# Minibinder mutations against a Burkholderiales Roadblock/LAMTOR2 protein

The target was a Roadblock/LAMTOR2 domain-containing protein from Burkholderiales.

Target sequence: MDELMQRLIDECRMQDAVAMATLDNGMHVFAYPLPDQRTLLALGVGPDAALTAVELLERRAADLRDAADWLPSMFNDGSLYLLRRLKAEEEEGGEALAMQLELAMELLN

Starting binder: QPIPPMRDGVLTRDEFLDLYPTLAPALAAAGREWVRRRAEEVRRNPDDRDLLPLAFRVEYAPGIAVLVVTELPRR

The predicted pose of the binder on its target:
């Protein structure tokens, strides 16, 4: 898990390009390049998931202090995503990133 | 043409945005419905002071539409 995320972030920064993968649990992840070599990390579920956009918003609002930086989005296929502009320590991976990913996965599950 | 789930790989930012555009009107519609439901819940629960009304806006981060949500003070 952490190795895959670090590879995506590194690939995104090295190529200034969007790096994408599917996790073992079926969730989708991408790392999207921002200005100043920053990274937007996204975690999502496909349109077949039972989760609705309103439900995701309600879950996020119940934990808004911790979840505020995971921004909800919807792609035209109906898939739902949470997007985060990574902080500097999170771009290096490790526990800071792992804690944020655990939160995002909990919201999408 | 199917818009598949995101696949393993690498795309330029422009290629990615062409293949996977965000659905900003649907995102805004979800936000409006959620704000409406929260407003009803706040009205029905006047004693729950932690239950706050909400507002939202759509922003771009950049190229990708996202919802930004704000808690409002109770009246």
């Amino acid at each position: 898990m952490d190795e895959l995320m670090q590879r995506l972030i590194d690939e995104c920064r090295m190529q200034d390009a969007v790096a994408m993968a599917t996790l073992d649990n079926g969730m989708h992840v991408f790392a999207y390049p921002l200005p100043d070599q920053r990274t937007l990390l996204a975690l999502g579920v496909g349109p077949d998931a039972a989760l609705t956009a309103v439900e995701l918003l309600e879950r996020r609002a119940a934990d808004l202090r911790d979840a505020a930086d995971w921004l909800p989005s919807m792609f035209n296929d109906g898939s739902l995503y949470l997007l985060r502009r990574l902080k500097a320590e999170e771009e290096e991976g490790g526990e800071a990133l792992a804690m944020q990913l655990e939160l995002a996965m909990e919201l999408l599950n | 043409q199917p818009i598949p789930p995101m696949r393993d790989g690498v795309l330029t930012r422009d290629e990615f945005l062409d293949l996977y555009p965000t659905l900003a009107p649907a995102l805004a519609a979800a936000g409006r419905e959620w704000v409406r439901r929260r407003a009803e819940e706040v009205r029905r629960n006047p004693d729950d002071r932690d239950l706050l009304p909400l507002a939202f806006r759509v922003e771009y981060a950049p190229g990708i539409a996202v919802l930004v949500v704000t808690e409002l003070p109770r009246r």

All structures and changes in binding described here came from computation, and none was measured.

## Phe16→Tyr/Val68→Asn

The binder's Phe16, in its first helix, lay against target Val18, Met20, Phe30, Tyr32 and Phe75, while Val68, in its third strand, grazed target Leu71. Phe16→Tyr/Val68→Asn was predicted to leave the binder's hold far looser than that of the starting design, which remained the running best.

The complex could not be modelled reliably. Both mutations put polar groups beside greasy target residues, and burying those groups without partners may have been costly.

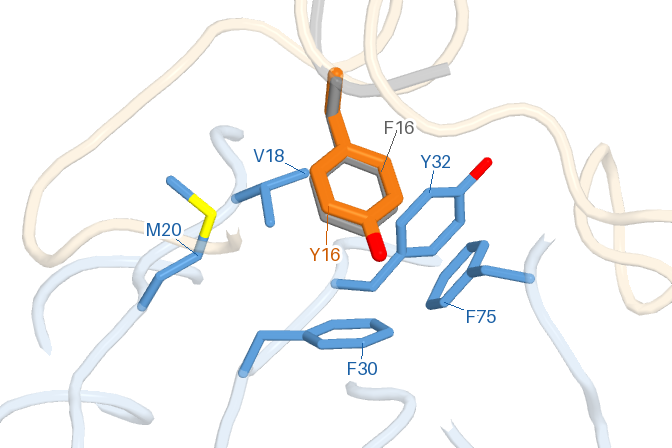
Phe16→Tyr, with the old side chain gray, the new one orange, and target Val18, Met20, Phe30, Tyr32 and Phe75 blue. Only one of the repeated predictions is pictured each time, with dashes for its possible hydrogen bonds; only those that persist from model to model count as bonds in the text.

## Leu23→Phe/Ala65→Gly

Binder loop residue Leu23 shared a backbone hydrogen bond with target Met74 and touched Asn76. In the binder's third strand, the Ala65 backbone bonded to target Ser73. With Leu23→Phe/Ala65→Gly applied, contact with the target was expected to weaken sharply.

Phe23 kept the loop's contacts and added a backbone bond to target Asn76, but Gly65 made no lasting contact, and binder Pro62 and Ile64 also lost interactions. Flexible glycine may have loosened the strand, although it was not tested alone.

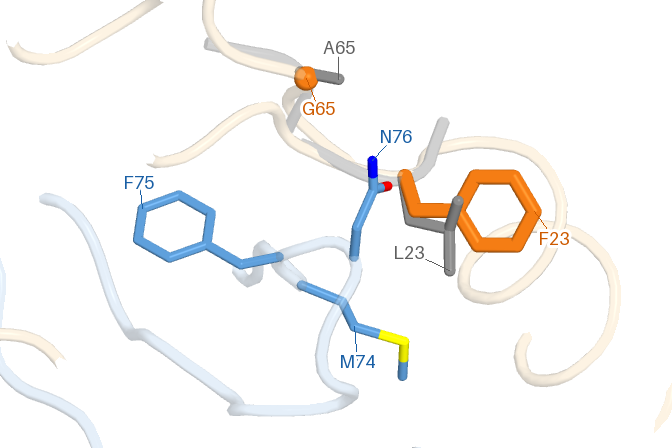
Leu23→Phe/Ala65→Gly, shown with target Met74, Phe75 and Asn76.

## Pro5→Asn/Leu17→Trp

Pro5, in a binder loop, had no consistent partner, and Leu17, in the first helix, rested on target Tyr32. The prediction was that Pro5→Asn/Leu17→Trp would severely compromise binding.

No dependable bound structure emerged. Tryptophan may have been too bulky beside target Tyr32, or losing proline may have made the loop too mobile.

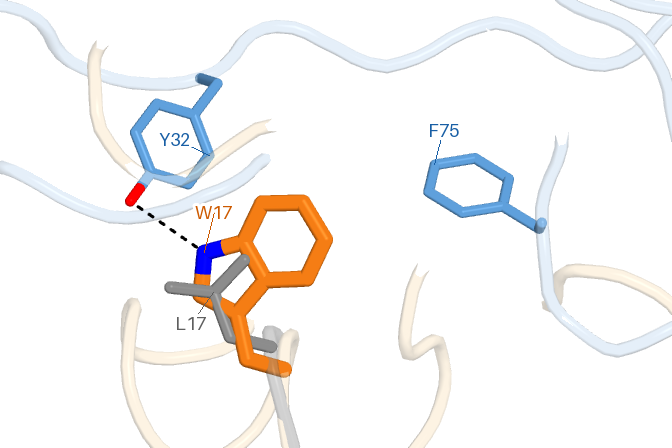
Leu17→Trp, shown with target Tyr32 and Phe75.

## Gly31→Trp/Trp34→Gln

In the binder's second helix, Gly31 just reached target Leu57, and Trp34 covered target Leu57, Glu58 and Ala61. For Gly31→Trp/Trp34→Gln, modelled binding deteriorated greatly.

Trp31 settled on target Leu57, but Gln34 only skimmed the surface, and binder Glu33 and Arg37 came away from target Val54. A new salt bridge from binder Glu59 to target Arg85 did not compensate. A large ring in place of glycine plausibly displaced the helix.

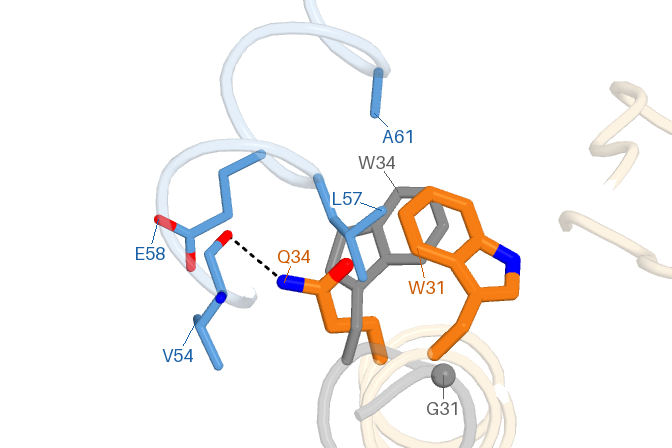
Gly31→Trp/Trp34→Gln, shown with target Val54, Leu57, Glu58 and Ala61.

## Arg13→Met/Leu67→Arg

Arg13, in the binder's first helix, leaned on target Tyr32. Leu67, in its third strand, touched target Leu57 and paired with the backbone of target Pro72. Set against the running best, Arg13→Met/Leu67→Arg was computed to be a much weaker binder.

Its placement on the target was uncertain. Introducing a charge at a leucine-to-leucine contact was the likelier problem, though the mutations were not separated.

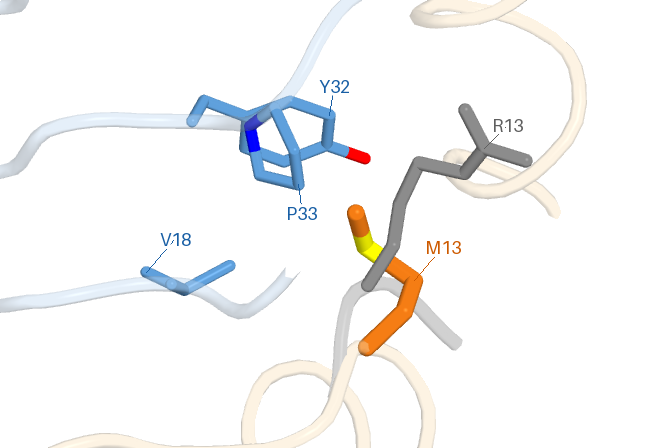
Arg13→Met, shown with target Val18, Tyr32 and Pro33.

## Leu17→Val

This candidate shortened binder Leu17, which lay against target Tyr32. The expected effect of Leu17→Val on affinity was detrimental.

Valine hardly reached the tyrosine. Leucine's extra length probably mattered, and valine's branching next to the backbone also suits a helix less well.

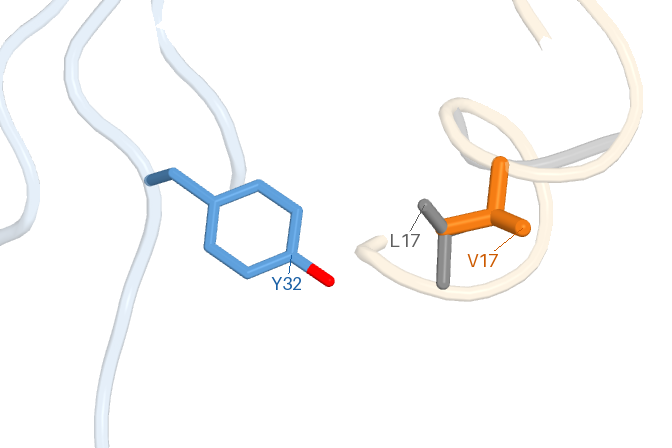
Leu17→Val, shown with target Tyr32.

## Ile64→Lys

Ile64, in the binder's third strand, nestled among target Phe30, Tyr32 and Leu83. Ile64→Lys left the predicted hold far looser than that of the running best.

No trustworthy binding arrangement was found. This aromatic and aliphatic patch probably could not repay the cost of stripping water from a charged lysine.

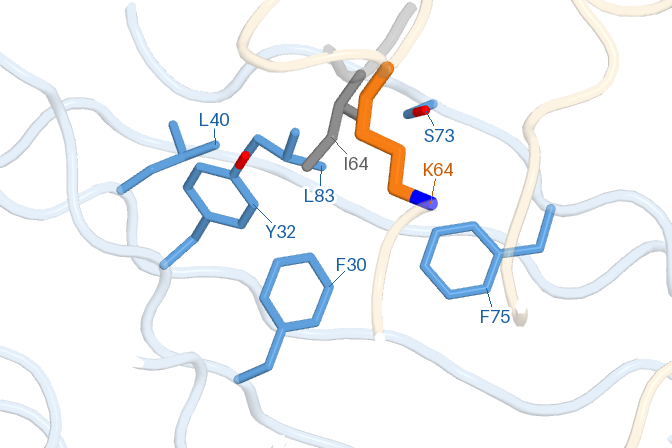
Ile64→Lys, shown with target Phe30, Tyr32, Leu40, Ser73, Phe75 and Leu83.

## Ile3→Thr/Ala61→Ile

Binder loop residue Ile3 touched target Asn76, while the binder's Ala61, in the second strand, only brushed target Tyr32, Leu34, Leu40 and Arg85. With Ile3→Thr/Ala61→Ile applied, contact was expected to strengthen, and both mutations entered the running best.

Thr3 hydrogen-bonded to target Asn76 and touched Asp77, and Ile61 packed against target Leu40 and Arg85. Binder Arg13 also gained a hydrogen bond to target Tyr32. The benefit could have come from matching a polar loop, filling the space alanine left, or both.

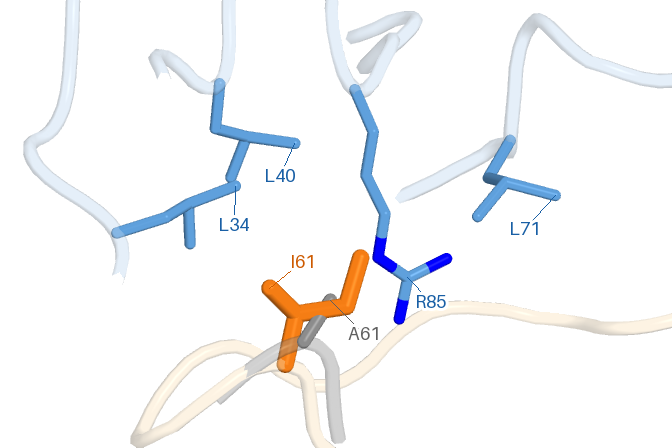
Ala61→Ile, shown with target Leu34, Leu40, Leu71 and Arg85.

## Trp34→Asn

Binder Trp34, spanning Leu57, Glu58 and Ala61 on a target helix, was now changed alone. Trp34→Asn was predicted to improve binding and was carried forward.

Asn34 retained only the contact with target Leu57, and binder Arg38 gained a hydrogen bond to the backbone of target Ala61. A smaller side chain may have let the helices sit together more comfortably. This also pointed toward Gly31→Trp as the trouble in the earlier pair.

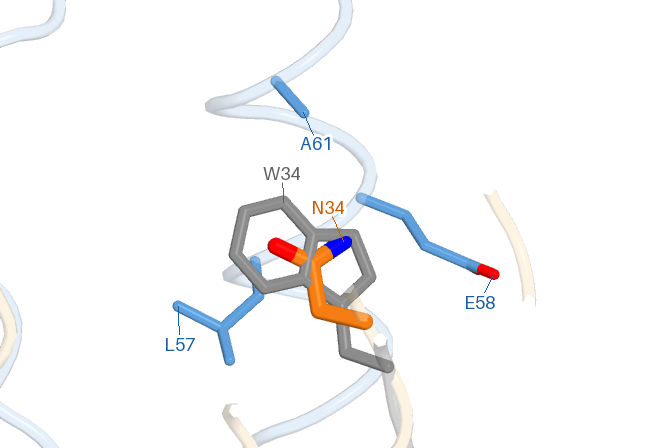
Trp34→Asn, shown with target Leu57, Glu58 and Ala61.

## Glu59→Arg/Ile61→Arg

In the binder's second strand, Glu59 had no stable target contact, and Ile61 lay against target Leu40 and Arg85. For Glu59→Arg/Ile61→Arg, predicted binding deteriorated steeply.

Neither arginine found a steady partner, and the binder loop at positions 22 and 23 lost packing against target Met74 and Asn76. Removing the isoleucine while adding positive charge near target Arg85 was a likely cause.

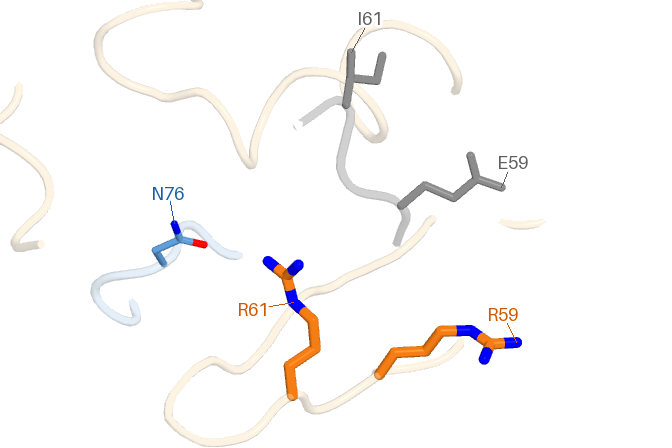
Glu59→Arg/Ile61→Arg, with the old binder overlaid on the new pose and target Asn76 drawn.

## Arg13→Leu/Leu27→His

In the running best, Arg13 formed a salt bridge with target Asp16, touched Tyr32 and bonded to the Pro33 backbone. Binder Leu27, in the second helix, rested on target Ser73. Set against that design, Arg13→Leu/Leu27→His was modelled as a far weaker binder.

Leu13 packed against target Tyr32 and Pro33 without the polar bonds, and His27 shifted to target Ala53 and Met74. The neighbouring binder loop lost packing on target Met74 and Phe75, suggesting that histidine disturbed it, although neither mutation was isolated.

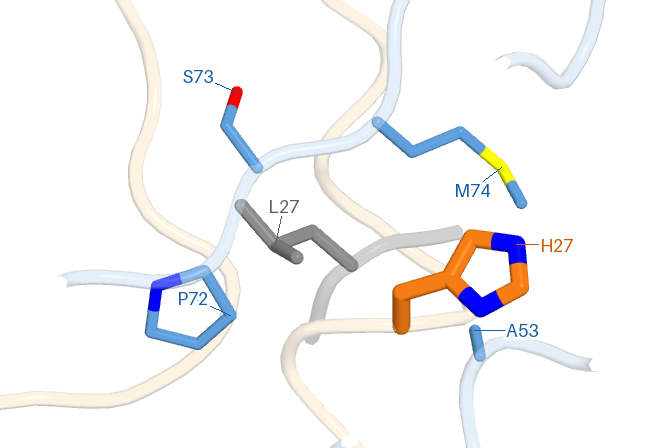
Leu27→His, shown with target Ala53, Pro72, Ser73 and Met74.

## Leu23→Asn/Pro62→Gly

Binder Leu23 now touched target Met74, Phe75 and Asn76, and Pro62, in another binder loop, made a backbone hydrogen bond to target Tyr32. The computed effect of Leu23→Asn/Pro62→Gly on affinity was beneficial, and this candidate became the running best.

Asn23 kept the backbone bond to target Met74 and the contact with Asn76. Gly62 only grazed target Tyr32, but binder Ile64 gained packing against target Phe30. Glycine may have let the adjoining strand settle, though the contacts did not clearly explain the gain or assign it to either mutation.

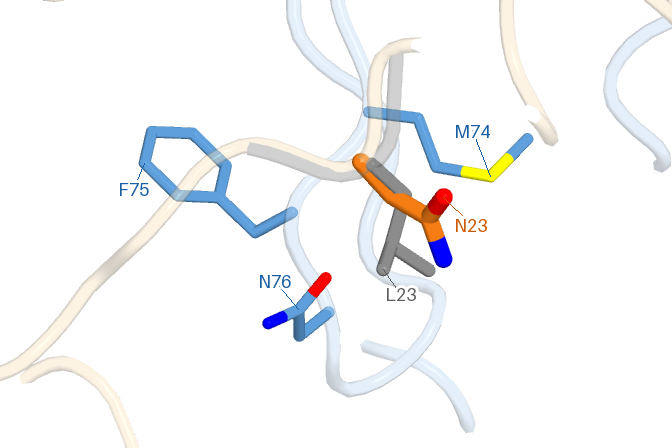
Leu23→Asn, shown with target Met74, Phe75 and Asn76.

## Asn34→Val

Asn34, in the binder's second helix, sat against target Leu57. Asn34→Val left the predicted hold about as it was, so asparagine stayed.

Valine touched target Val54 as well as Leu57, while binder Arg38 lost its bond to target Ala61. Extra hydrophobic contact here apparently offered little net benefit.

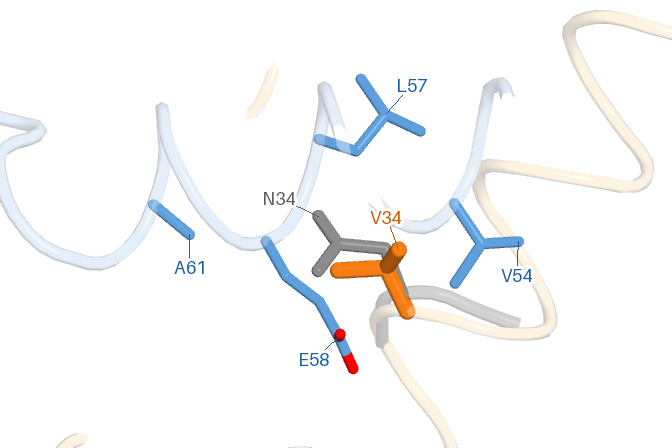
Asn34→Val, shown with target Val54, Leu57, Glu58 and Ala61.

## Arg13→Pro/Thr22→Pro

Binder Arg13 engaged target Asp16, Tyr32 and Pro33, and binder loop residue Thr22 lay on target Met74 and Phe75. With Arg13→Pro/Thr22→Pro applied, binding was expected to persist roughly unchanged, and neither mutation was kept.

Pro13 packed against target Tyr32 and Pro33, Pro22 made only glancing contacts, and binder Leu17 left target Tyr32. New packing of binder Asn23 on target Met74 and Phe75, and of Leu27 on target Pro72, may have compensated. The Arg13 salt bridge appeared dispensable.

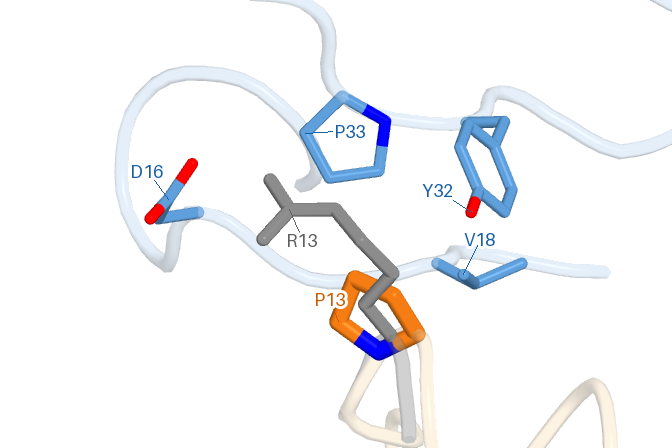
Arg13→Pro, shown with target Asp16, Val18, Tyr32 and Pro33.

## Glu71→Lys

Glu71, in the binder's third strand, touched target Leu64. Set against the running best, Glu71→Lys was predicted to be an essentially equivalent binder and was not adopted.

Lysine kept that contact, which probably depended on the side chain's carbon atoms more than its charge. Binder Arg38 again lost its hydrogen bond without evident cost.

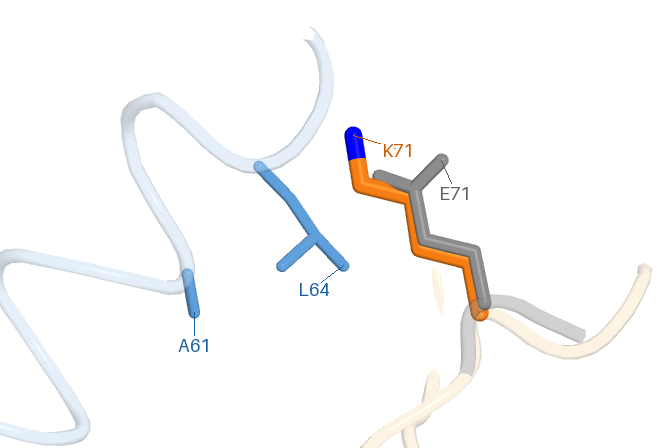
Glu71→Lys, shown with target Ala61 and Leu64.

## Thr3→Ala/Asn34→Leu

In the running best, Thr3 touched target Asp77 and Asn34 touched target Leu57. No appreciable effect on affinity was expected from Thr3→Ala/Asn34→Leu, and the running best stood.

Ala3 had no lasting contact, Leu34 reached target Leu57 and Glu58, and the bond from binder Arg38 disappeared. Either both positions were tolerant or small gains and losses cancelled.

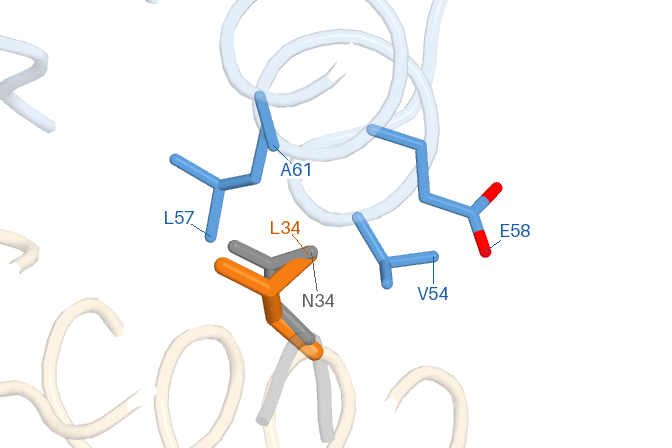
Asn34→Leu, shown with target Val54, Leu57, Glu58 and Ala61.

## Ala30→Gln/Asn34→Leu

Binder Ala30 lightly brushed target Ala53, Val54 and Leu57, a helical turn from where Asn34 met target Leu57. Predictions indicated that Ala30→Gln/Asn34→Leu would leave binding largely untouched, and the pair was not retained.

Gln30 packed against target Ala53 and bonded to the Val54 backbone. Leu34 again touched target Leu57 and Glu58, and binder Arg38 lost its bond. Additional contacts along this target helix seemed to add little.

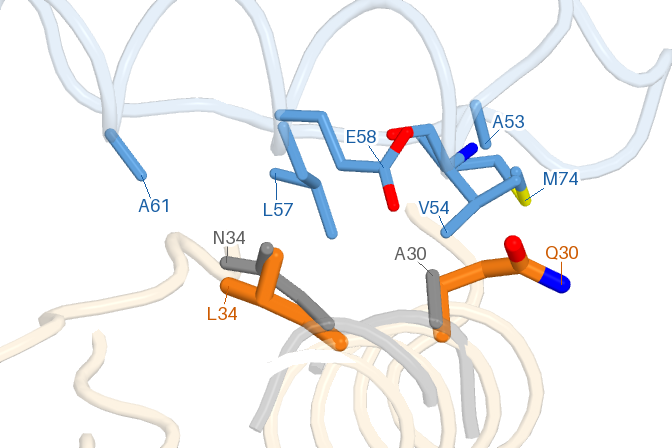
Ala30→Gln/Asn34→Leu, shown with target Ala53, Val54, Leu57, Glu58, Ala61 and Met74.

## Pro21→Tyr

Binder loop residue Pro21 rested on target Asn76, and their backbones shared a hydrogen bond. For Pro21→Tyr, modelled binding stayed much the same, so proline remained.

Tyrosine preserved the hydrogen bond but lost the packing, suggesting that the backbone mattered more here than the side chain.

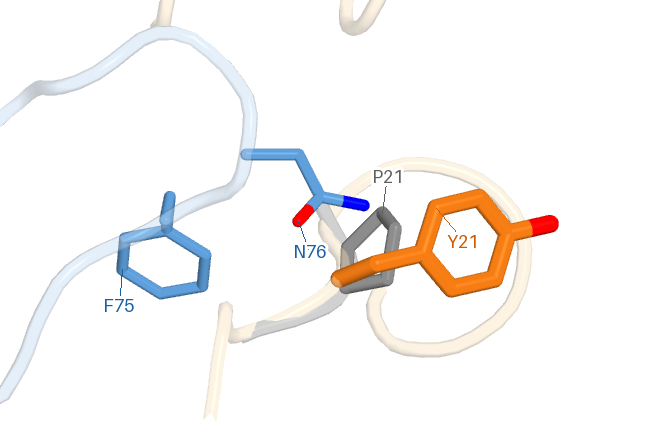
Pro21→Tyr, shown with target Phe75 and Asn76.

## The final design and what the predictions favored

The best design overall carried Ile3→Thr/Leu23→Asn/Trp34→Asn/Ala61→Ile/Pro62→Gly and was predicted to bind far better than the start.

Final binder: QPTPPMRDGVLTRDEFLDLYPTNAPALAAAGRENVRRRAEEVRRNPDDRDLLPLAFRVEYIGGIAVLVVTELPRR

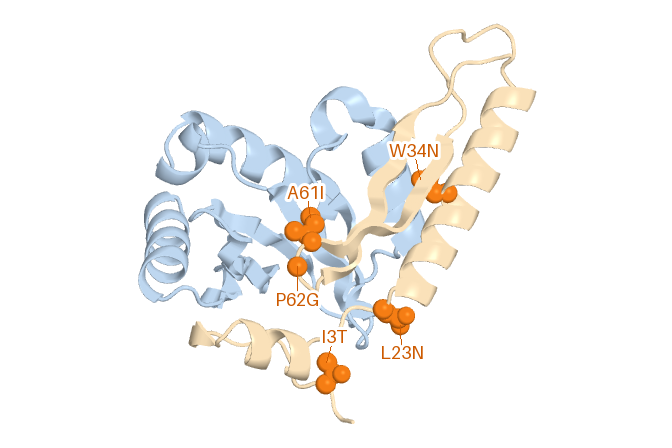
The final complex, with the target pale blue, the binder pale orange and side chains that differ from the start as orange spheres.

The predictions favored hydrophobic side chains on the target's sheet around Phe30 and Tyr32: phenylalanine at binder position 16, leucine at 17 and isoleucine at 64. The best design also placed Ile61 against target Leu40 and Arg85, Leu67 against target Leu57, and Leu27 against target Ser73. Backbone hydrogen bonds framed this core, joining binder Gly9 and Leu11 to target Met20 and Val18, and binder positions 21, 23, 65 and 67 to the target stretch from Pro72 to Asn76.

At binder position 34, the predictions preferred something smaller than tryptophan, with asparagine, valine and leucine candidates faring alike. Thr3 with Ile61, and Asn23 with Gly62, were favored as pairs, while positions 13, 21, 22, 30 and 71 each tolerated a substitution.

The clearest things to avoid were lysine at binder position 64 and shortening Leu17 to valine. Paired mutations argued, less directly, against arginine at 59, 61 or 67, added polarity at 16, 27 or 68, tryptophan at 17 or 31, and glycine at 65.